Researcher: The target is the regulatory protein RecX from Candidatus Competibacteraceae: MNWTRTFESVAAADPAAVRAKAMELLARREHSRLELRQKLLQRGYPPAQIDPALDQLIEERLLDEGRYAELYACGRADKGYGPLRIARELRERGVPEDQVAATLATLEDDWPVKLRELHRKRFKSHVPADAASRIQQTRVLRQHGFTLDQIKHLFETV

The starting minibinder is: DDDDEEDDAELARLRRRYGSREADRARRLFERYIRSSPRRFMDFQDALGRELGDLRAYSDFRRFFLRLYIRLQR

Predicted complex (target, then binder):
Amino acid sequence: MNWTRTFESVAAADPAAVRAKAMELLARREHSRLELRQKLLQRGYPPAQIDPALDQLIEERLLDEGRYAELYACGRADKGYGPLRIARELRERGVPEDQVAATLATLEDDWPVKLRELHRKRFKSHVPADAASRIQQTRVLRQHGFTLDQIKHLFETV
Amino acid sequence: DDDDEEDDAELARLRRRYGSREADRARRLFERYIRSSPRRFMDFQDALGRELGDLRAYSDFRRFFLRLYIRLQR
Repeated sequence: MNWTRTFESVAAADPAAVRAKAMELLARREHSRLELRQKLLQRGYPPAQIDPALDQLIEERLLDEGRYAELYACGRADKGYGPLRIARELRERGVPEDQVAATLATLEDDWPVKLRELHRKRFKSHVPADAASRIQQTRVLRQHGFTLDQIKHLFETV
Repeated sequence: DDDDEEDDAELARLRRRYGSREADRARRLFERYIRSSPRRFMDFQDALGRELGDLRAYSDFRRFFLRLYIRLQR
């Protein structure tokens, strides 16, 4: 007797089990659609049952990529990461490009403060005294995902 | 029993982080929307979002009460 066929048949016939597992995962933390889909696939649920369940959870706002993206971005910005890095990280997590842009726009006024805080932590707010120091500071701040324009503005106002 | 102790501890952590006023409002909304007048969890979410302005507080309380809601459905 093929136990694998029996299990697949039962799993395919129980869409309520997919929803129940998805809700348990969402209660533990926020997810992107892509991340939650991958977890459900790993548990053996078929795509034909996963995708409609995720669509319904989005309709109910139990799964919300805007909420996920904003919380992710705020947490990363608090750790000193800039918009370029956060945008890349959100894309890797499957967040649609229009949502990435909307998320970063909510932080538009915060970037100068976040960059100044990073500069204070890494360089004690010391203005670069020469070209070598300016290059060194710029490289570190760029690695954190701040734009050259943002860094230039920081050095003009420090 | 064990779940109740874990729930109490988690709610206490949220109360310390966001304040008792926020925690009490979230609890009262959950009781109003779910326990006293069983509605969809989405209706509680909408009310909670109107009452809590801070996104982190909204998400943390929402998820705590989602876990309670899931257990009530069993």

Modeller: All structures and outcomes here come from computation, not from experiment.

Researcher: The first candidate is L55W/Y69L, in the binder's helix 4. Leu55 rests on target Glu70 and Leu71, and Tyr69 on target Met23. What happens?

Modeller: It is predicted to bind far worse, so the starting design stays. Trp55 keeps only Leu71, Leu69 leaves Met23, and hydrogen bonds to target Glu30 and Glu60 disappear. Tryptophan may be too bulky, or leucine too short.

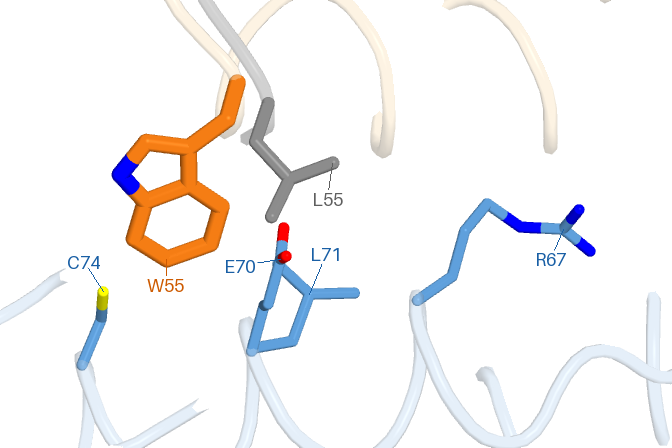
L55W near target Arg67, Glu70, Leu71 and Cys74, with the old side chain gray, the new one orange and target residues blue. These views use one predicted model apiece and draw its polar contacts as dashes; the text counts only contacts that most of the models share.

Researcher: What about D8A/R62M? Binder Asp8, in helix 1, has no steady target contact. Arg62, in helix 4, forms a salt bridge with target Glu30 and lies against target Arg67.

Modeller: This is computed to be favorable and becomes the best design so far. Ala8 stays off the interface, while Met62 only grazes target Glu30, Leu62 and Arg67. Nearby contacts shift, and binder Gln45 gains a hydrogen bond to target Arg61's backbone. Relieving repulsion between the arginines may outweigh the lost salt bridge.

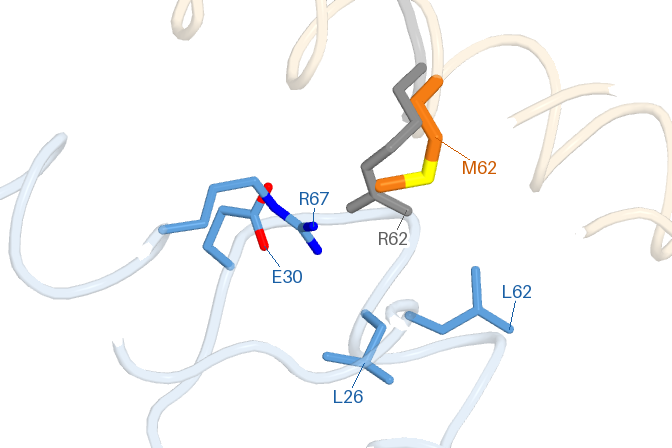
R62M beside target Glu30, Leu62 and Arg67.

Researcher: Building on that, D46I/L55T? Binder Asp46, in helix 3, pairs with target Arg61, and Leu55 now touches target Arg67, Glu70 and Leu71.

Modeller: It is predicted to bind worse and is dropped. Thr55 keeps those neighbors and adds a hydrogen bond to Glu70, but Ile46 loses Arg61. The missing salt bridge could be the cost, as could threonine's smaller nonpolar surface.

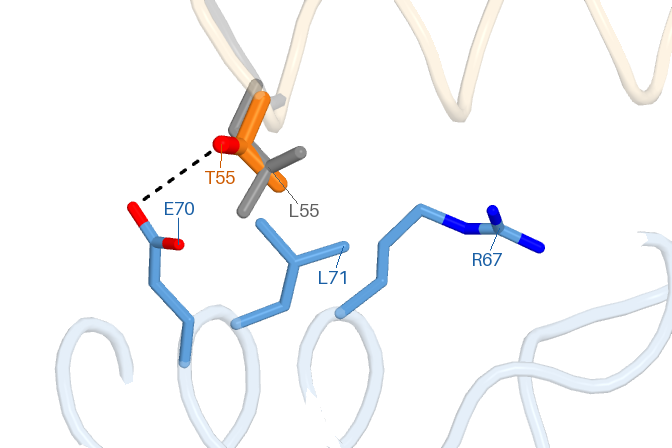
L55T with target Arg67, Glu70 and Leu71.

Researcher: And M42I/L66T? Binder Met42, in helix 3, lies against target Glu60 and Arg61. Leu66, in helix 4, meets target Leu26, Ala27 and Leu62.

Modeller: The pair is computed to be strongly unfavorable and is discarded. No reliable binding arrangement emerges, so new contacts are unknown. A small polar threonine plausibly suits that hydrophobic patch poorly.

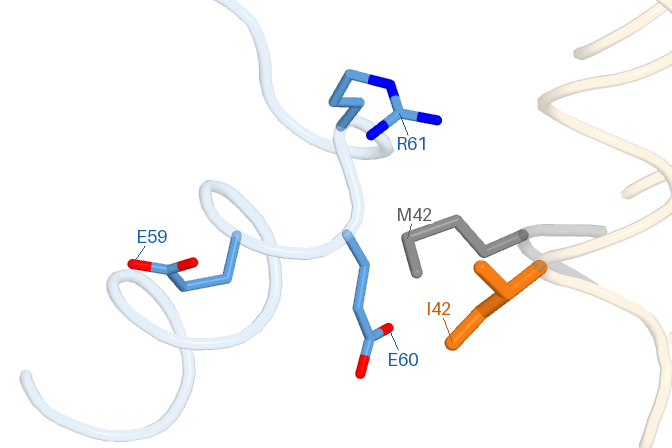
M42I overlaid on the earlier design's pose, near target Glu60 and Arg61.

Researcher: How does R63K/I70L fare, both in helix 4? Binder Arg63 spans target Leu26, Ala27, Arg29 and Glu30, hydrogen-bonding to the backbone of Ala27 and Arg28. Binder Ile70 touches target Met23.

Modeller: It is predicted to bind worse, so neither edit stays. Leu70 reaches target Met23 and Glu24, but Lys63 retains only Ala27 and Arg29, without the hydrogen bonds. Positive charge alone may not replace arginine's broad, hydrogen-donating tip.

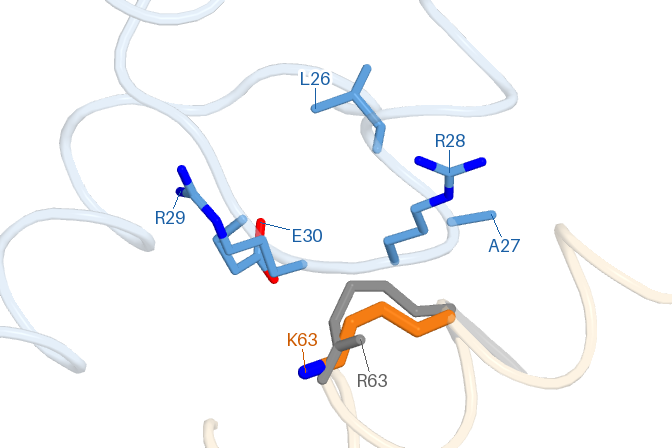
R63K beside target Leu26 through Glu30.

Researcher: Consider R56Y/L66A. Binder Arg56, in helix 4, touches target Leu71 and hydrogen-bonds to its backbone. Leu66 covers the patch around target Leu26.

Modeller: This candidate is predicted to bind far worse and is set aside. Its placement is uncertain. Alanine would probably leave the patch underfilled, though tyrosine may also contribute.

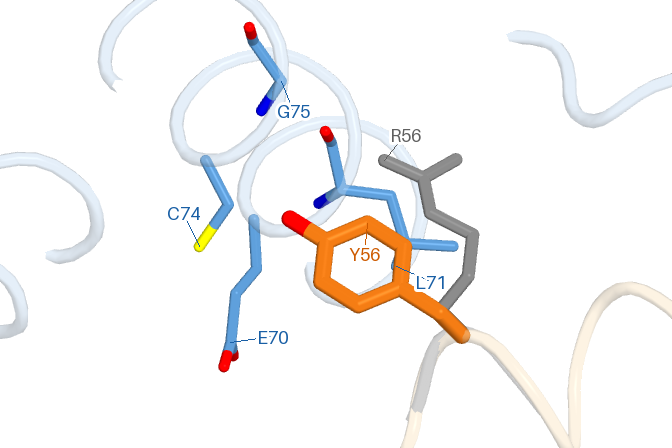
R56Y overlaid on the earlier design's pose, near target Leu71, Cys74 and Gly75.

Researcher: What of F41Y/Q45S, in helix 3? Binder Phe41 leans on target Leu62, and Gln45 hydrogen-bonds to the backbone of target Glu60 and Arg61.

Modeller: They are computed to be very unfavorable and are left behind. Tyr41 still meets Leu62, but Ser45 has no lasting contact, and binder Arg63 and Leu66 lose some of theirs. Serine is likely too short to reach the backbone.

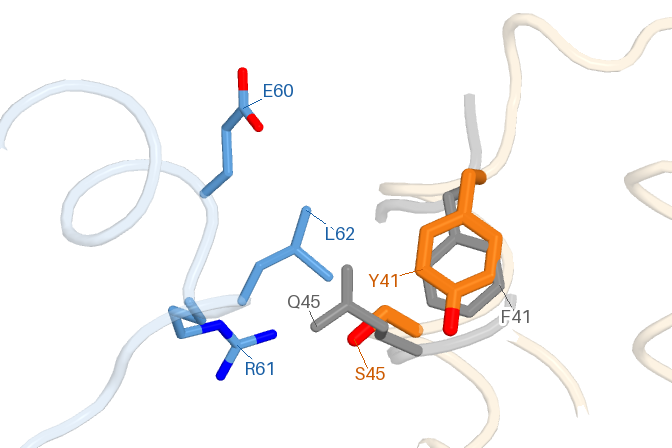
F41Y/Q45S with target Glu60, Arg61 and Leu62.

Researcher: And R63K/L66F? Binder Arg63 bonds to the target backbone at Ala27 and Arg28, while Leu66 sits against target Leu26, Ala27 and Leu62.

Modeller: It is predicted to bind far worse and is rejected, with no dependable pose. This exceeds the loss for R63K/I70L, which suggests that phenylalanine crowds the patch.

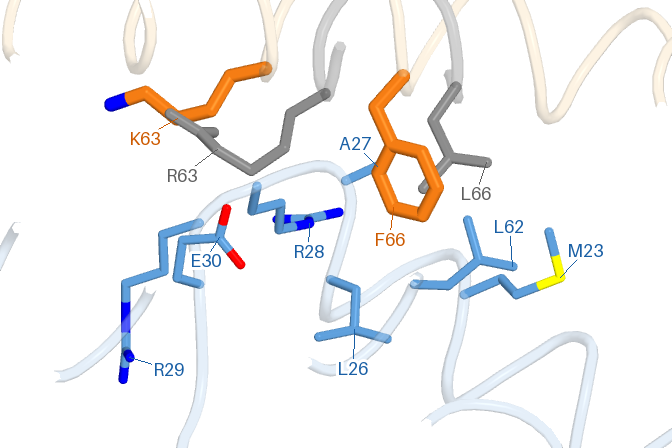
R63K/L66F near target Leu26 through Glu30 and Leu62.

Researcher: What about D46S/R63L? These replace the binder's salt bridge to target Arg61 and its arginine along target Leu26 to Glu30.

Modeller: The change is computed to be strongly unfavorable and is not kept. The binder's position is unresolved. Serine lacks the charge and leucine's side chain cannot hydrogen-bond, so both anchors are presumably weakened.

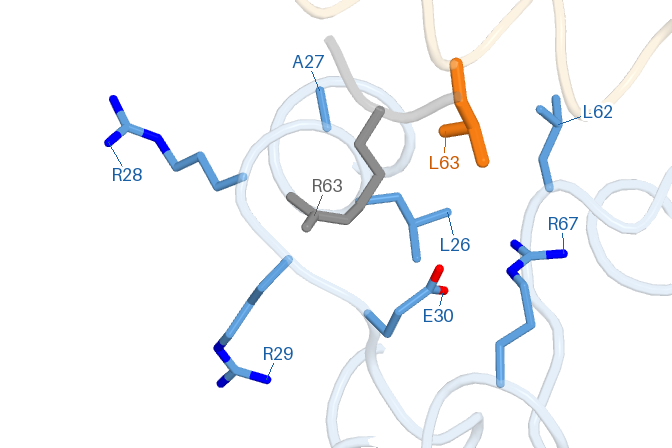
R63L near target Leu26 through Glu30.

Researcher: And R56M/R63Y? Both binder arginines bond to target backbone, Arg56 at Leu71, and Arg63 at Ala27 and Arg28.

Modeller: This is predicted to bind far worse and is dropped. Met56 still touches Leu71. Tyr63 keeps arginine's packing and hydrogen-bonds to target Glu30, Arg67 and the Leu62 backbone. Those new bonds apparently fail to compensate for the arginines' original ones.

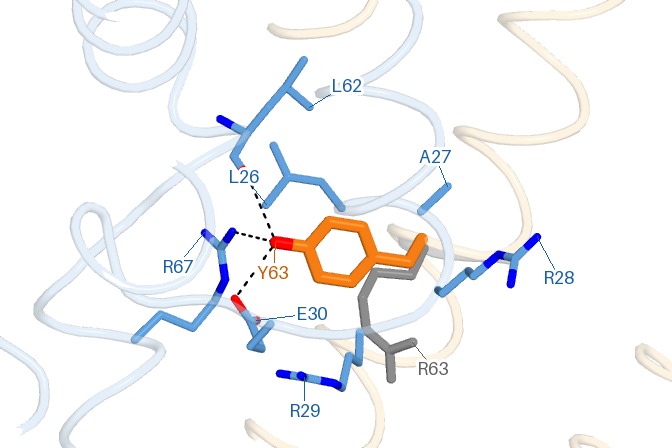
R63Y among target Ala27, Glu30, Leu62 and Arg67.

Researcher: How about R56F/Y58Q? Binder Arg56 contacts target Leu71, and Tyr58, also in helix 4, lies against target Arg67.

Modeller: They are computed to be very unfavorable and are discarded. Without a trustworthy pose the cause is unclear, but losing an aromatic ring beside Arg67 might matter.

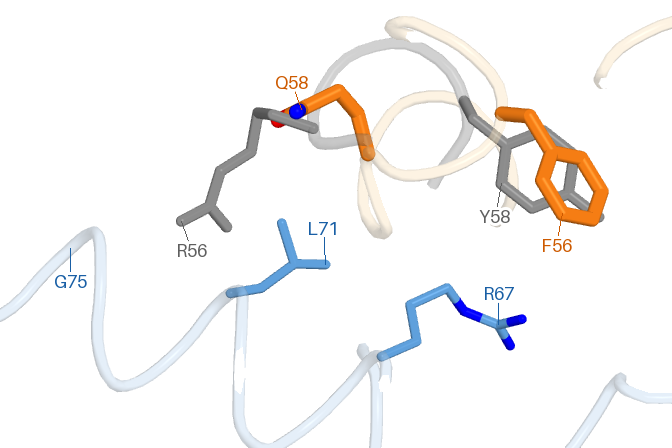
R56F/Y58Q overlaid on the earlier design's pose, near target Arg67 and Leu71.

Researcher: What about E10L/I34V? Binder Glu10, in helix 1, and Ile34, in helix 2, have no steady target contact.

Modeller: This candidate is predicted to bind better and becomes the best design so far. Neither new residue engages RecX, so contacts do not explain the gain. An effect on the binder's own fold is possible.

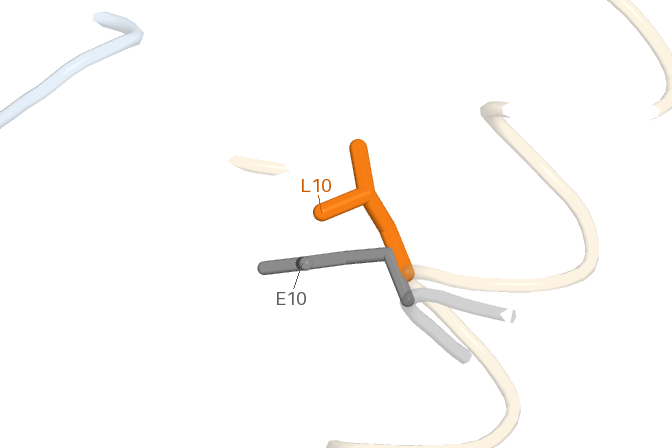
E10L, with no target residue close enough to draw.

Researcher: From there, M42I/L55V? Binder Met42 now touches target Glu60, and Leu55 meets target Arg67, Glu70 and Leu71.

Modeller: It is computed to be unfavorable and is not adopted. Ile42 shifts to target Arg61, Val55 keeps its neighbors, and binder Arg56 loses its backbone hydrogen bond. Both replacements branch close to the backbone, which may suit these helices less well.

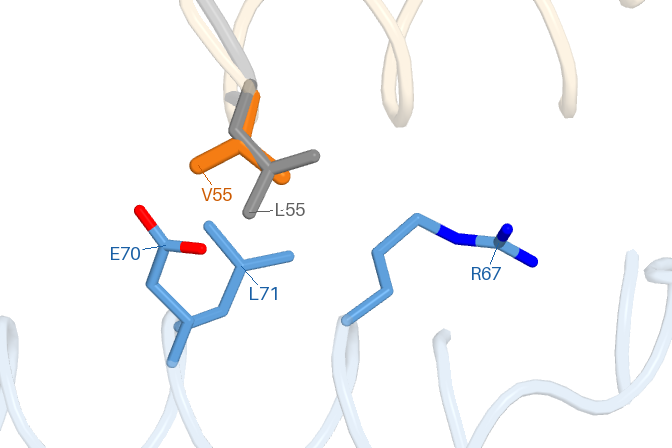
L55V with target Arg67, Glu70 and Leu71.

Researcher: And F41D/R74K? Binder Phe41 rests on target Leu62, and Arg74, at the binder's tail, forms a salt bridge with target Glu24.

Modeller: The pair is predicted to bind far worse and is rejected. Neither replacement holds a contact, and binder Gln45, Arg56 and Arg63 lose backbone hydrogen bonds. Charged aspartate is probably a poor neighbor for leucine, and lysine may fall short of Glu24.

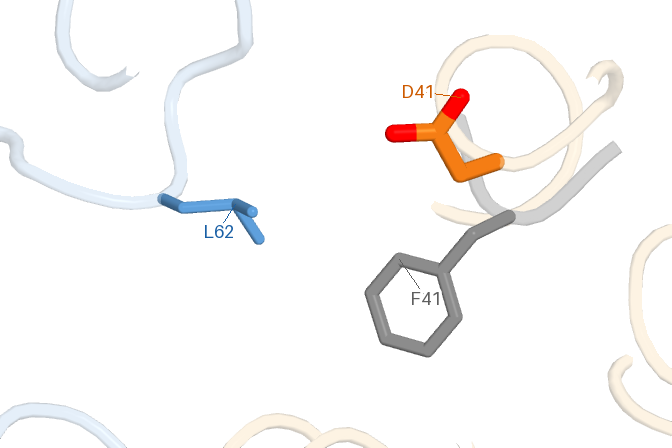
F41D near target Leu62.

Researcher: What does R56E/L66I do? Binder Arg56 bonds to target Leu71, and Leu66 contacts target Leu26, Ala27 and Leu62.

Modeller: It is computed to be unfavorable, so it goes no further. Glu56 only brushes Leu71, Ile66 loses Leu26, and binder Arg63 loses its bond to Ala27. Even leucine's isomer seems to fit less well, although the charge reversal could share responsibility.

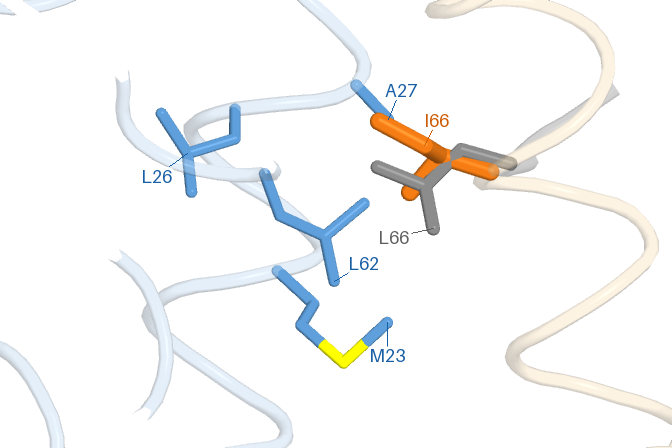
L66I with target Leu26, Ala27 and Leu62.

Researcher: And L55Y/Y58W? Binder Leu55 lies on target Arg67, Glu70 and Leu71, with Tyr58 also on Arg67.

Modeller: This is predicted to bind far worse and is set aside. Trp58 still meets Arg67, but Tyr55 keeps only Glu70, and hydrogen bonds to target Ala27, Glu60 and Leu71 vanish. The extra bulk may dislodge the helix.

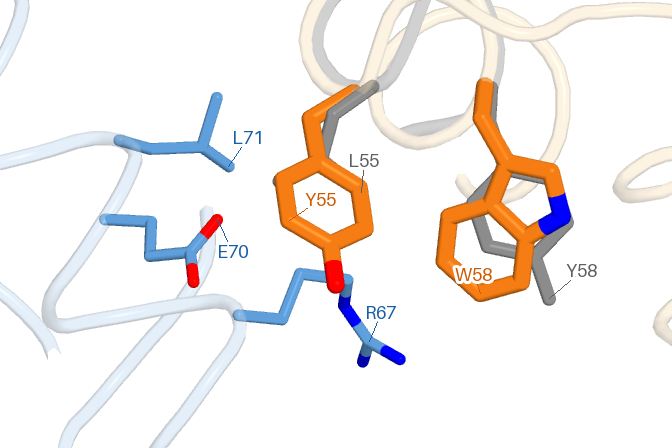
L55Y/Y58W beside target Arg67, Glu70 and Leu71.

Researcher: What about Q45S/L55W? Binder Gln45 bonds to target Glu60 and Arg61, and Leu55 touches target Arg67, Glu70 and Leu71.

Modeller: It is computed to be strongly unfavorable and is dropped, with no reliable placement. Each edit appeared in an earlier poor candidate, so lost reach and excess bulk may both contribute.

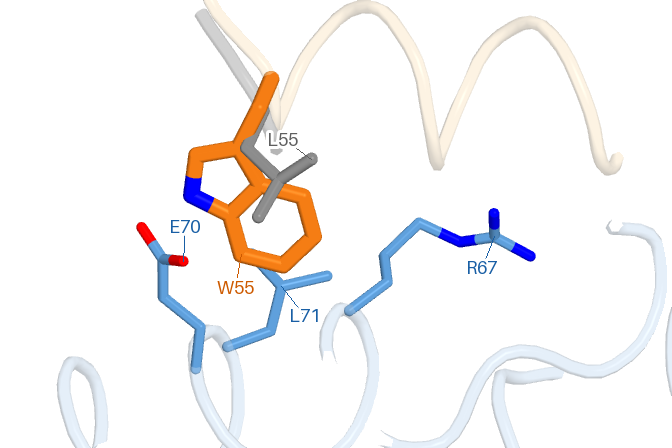
L55W overlaid on the earlier design's pose, near target Arg67, Glu70 and Leu71.

Researcher: And R27E/Q73L? Binder Arg27, in helix 2, and Gln73, in helix 4, make no steady target contact.

Modeller: This candidate is predicted to bind better and is kept. Glu27 stays off the interface, Leu73 grazes target Met23, and binder Arg56 loses its backbone hydrogen bond. Leucine may extend the hydrophobic contact, but so light a touch hardly explains the gain.

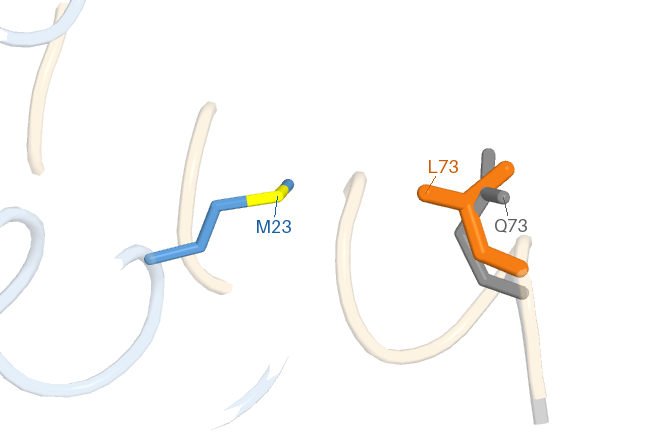
Q73L near target Met23.

Researcher: Which design is best overall?

Modeller: That one, carrying D8A/E10L/R27E/I34V/R62M/Q73L. It has a confidently modelled interface and is predicted to bind far better than the start: DDDDEEDAALLARLRRRYGSREADRAERLFERYVRSSPRRFMDFQDALGRELGDLRAYSDFMRFFLRLYIRLLR

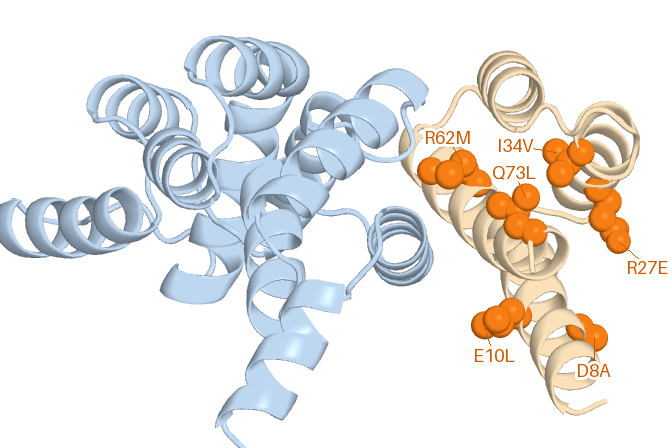
The final complex, with RecX pale blue, the binder pale orange and changed side chains as orange spheres.

Researcher: What does RecX want from a binder?

Modeller: The edits came in pairs, so individual roles are inferred, but the predictions favor preserving the core of binder helices 3 and 4. That means leucine at 66 against target Leu26, Ala27 and Leu62, leucine at 55 against target Leu71, and aromatics at 41 and 58 against target Leu62 and Arg67, respectively. Binder Met42 covers target Glu60, while Tyr69 and Ile70 cover target Met23.

Among polar binder residues, they favor Arg63 and Gln45 reaching target backbone, Ser59 bonding to target Glu30, and Asp46 and Arg74 pairing with target Arg61 and Glu24. Binder Arg56 is worth keeping, though its hydrogen bond appears dispensable.

They disfavor large rings at binder 55, reshaping Leu66, shortening the polar anchors and, tentatively, positive charge at binder 62 beside target Arg67. The predicted gains come from edits at the interface's edge or away from it.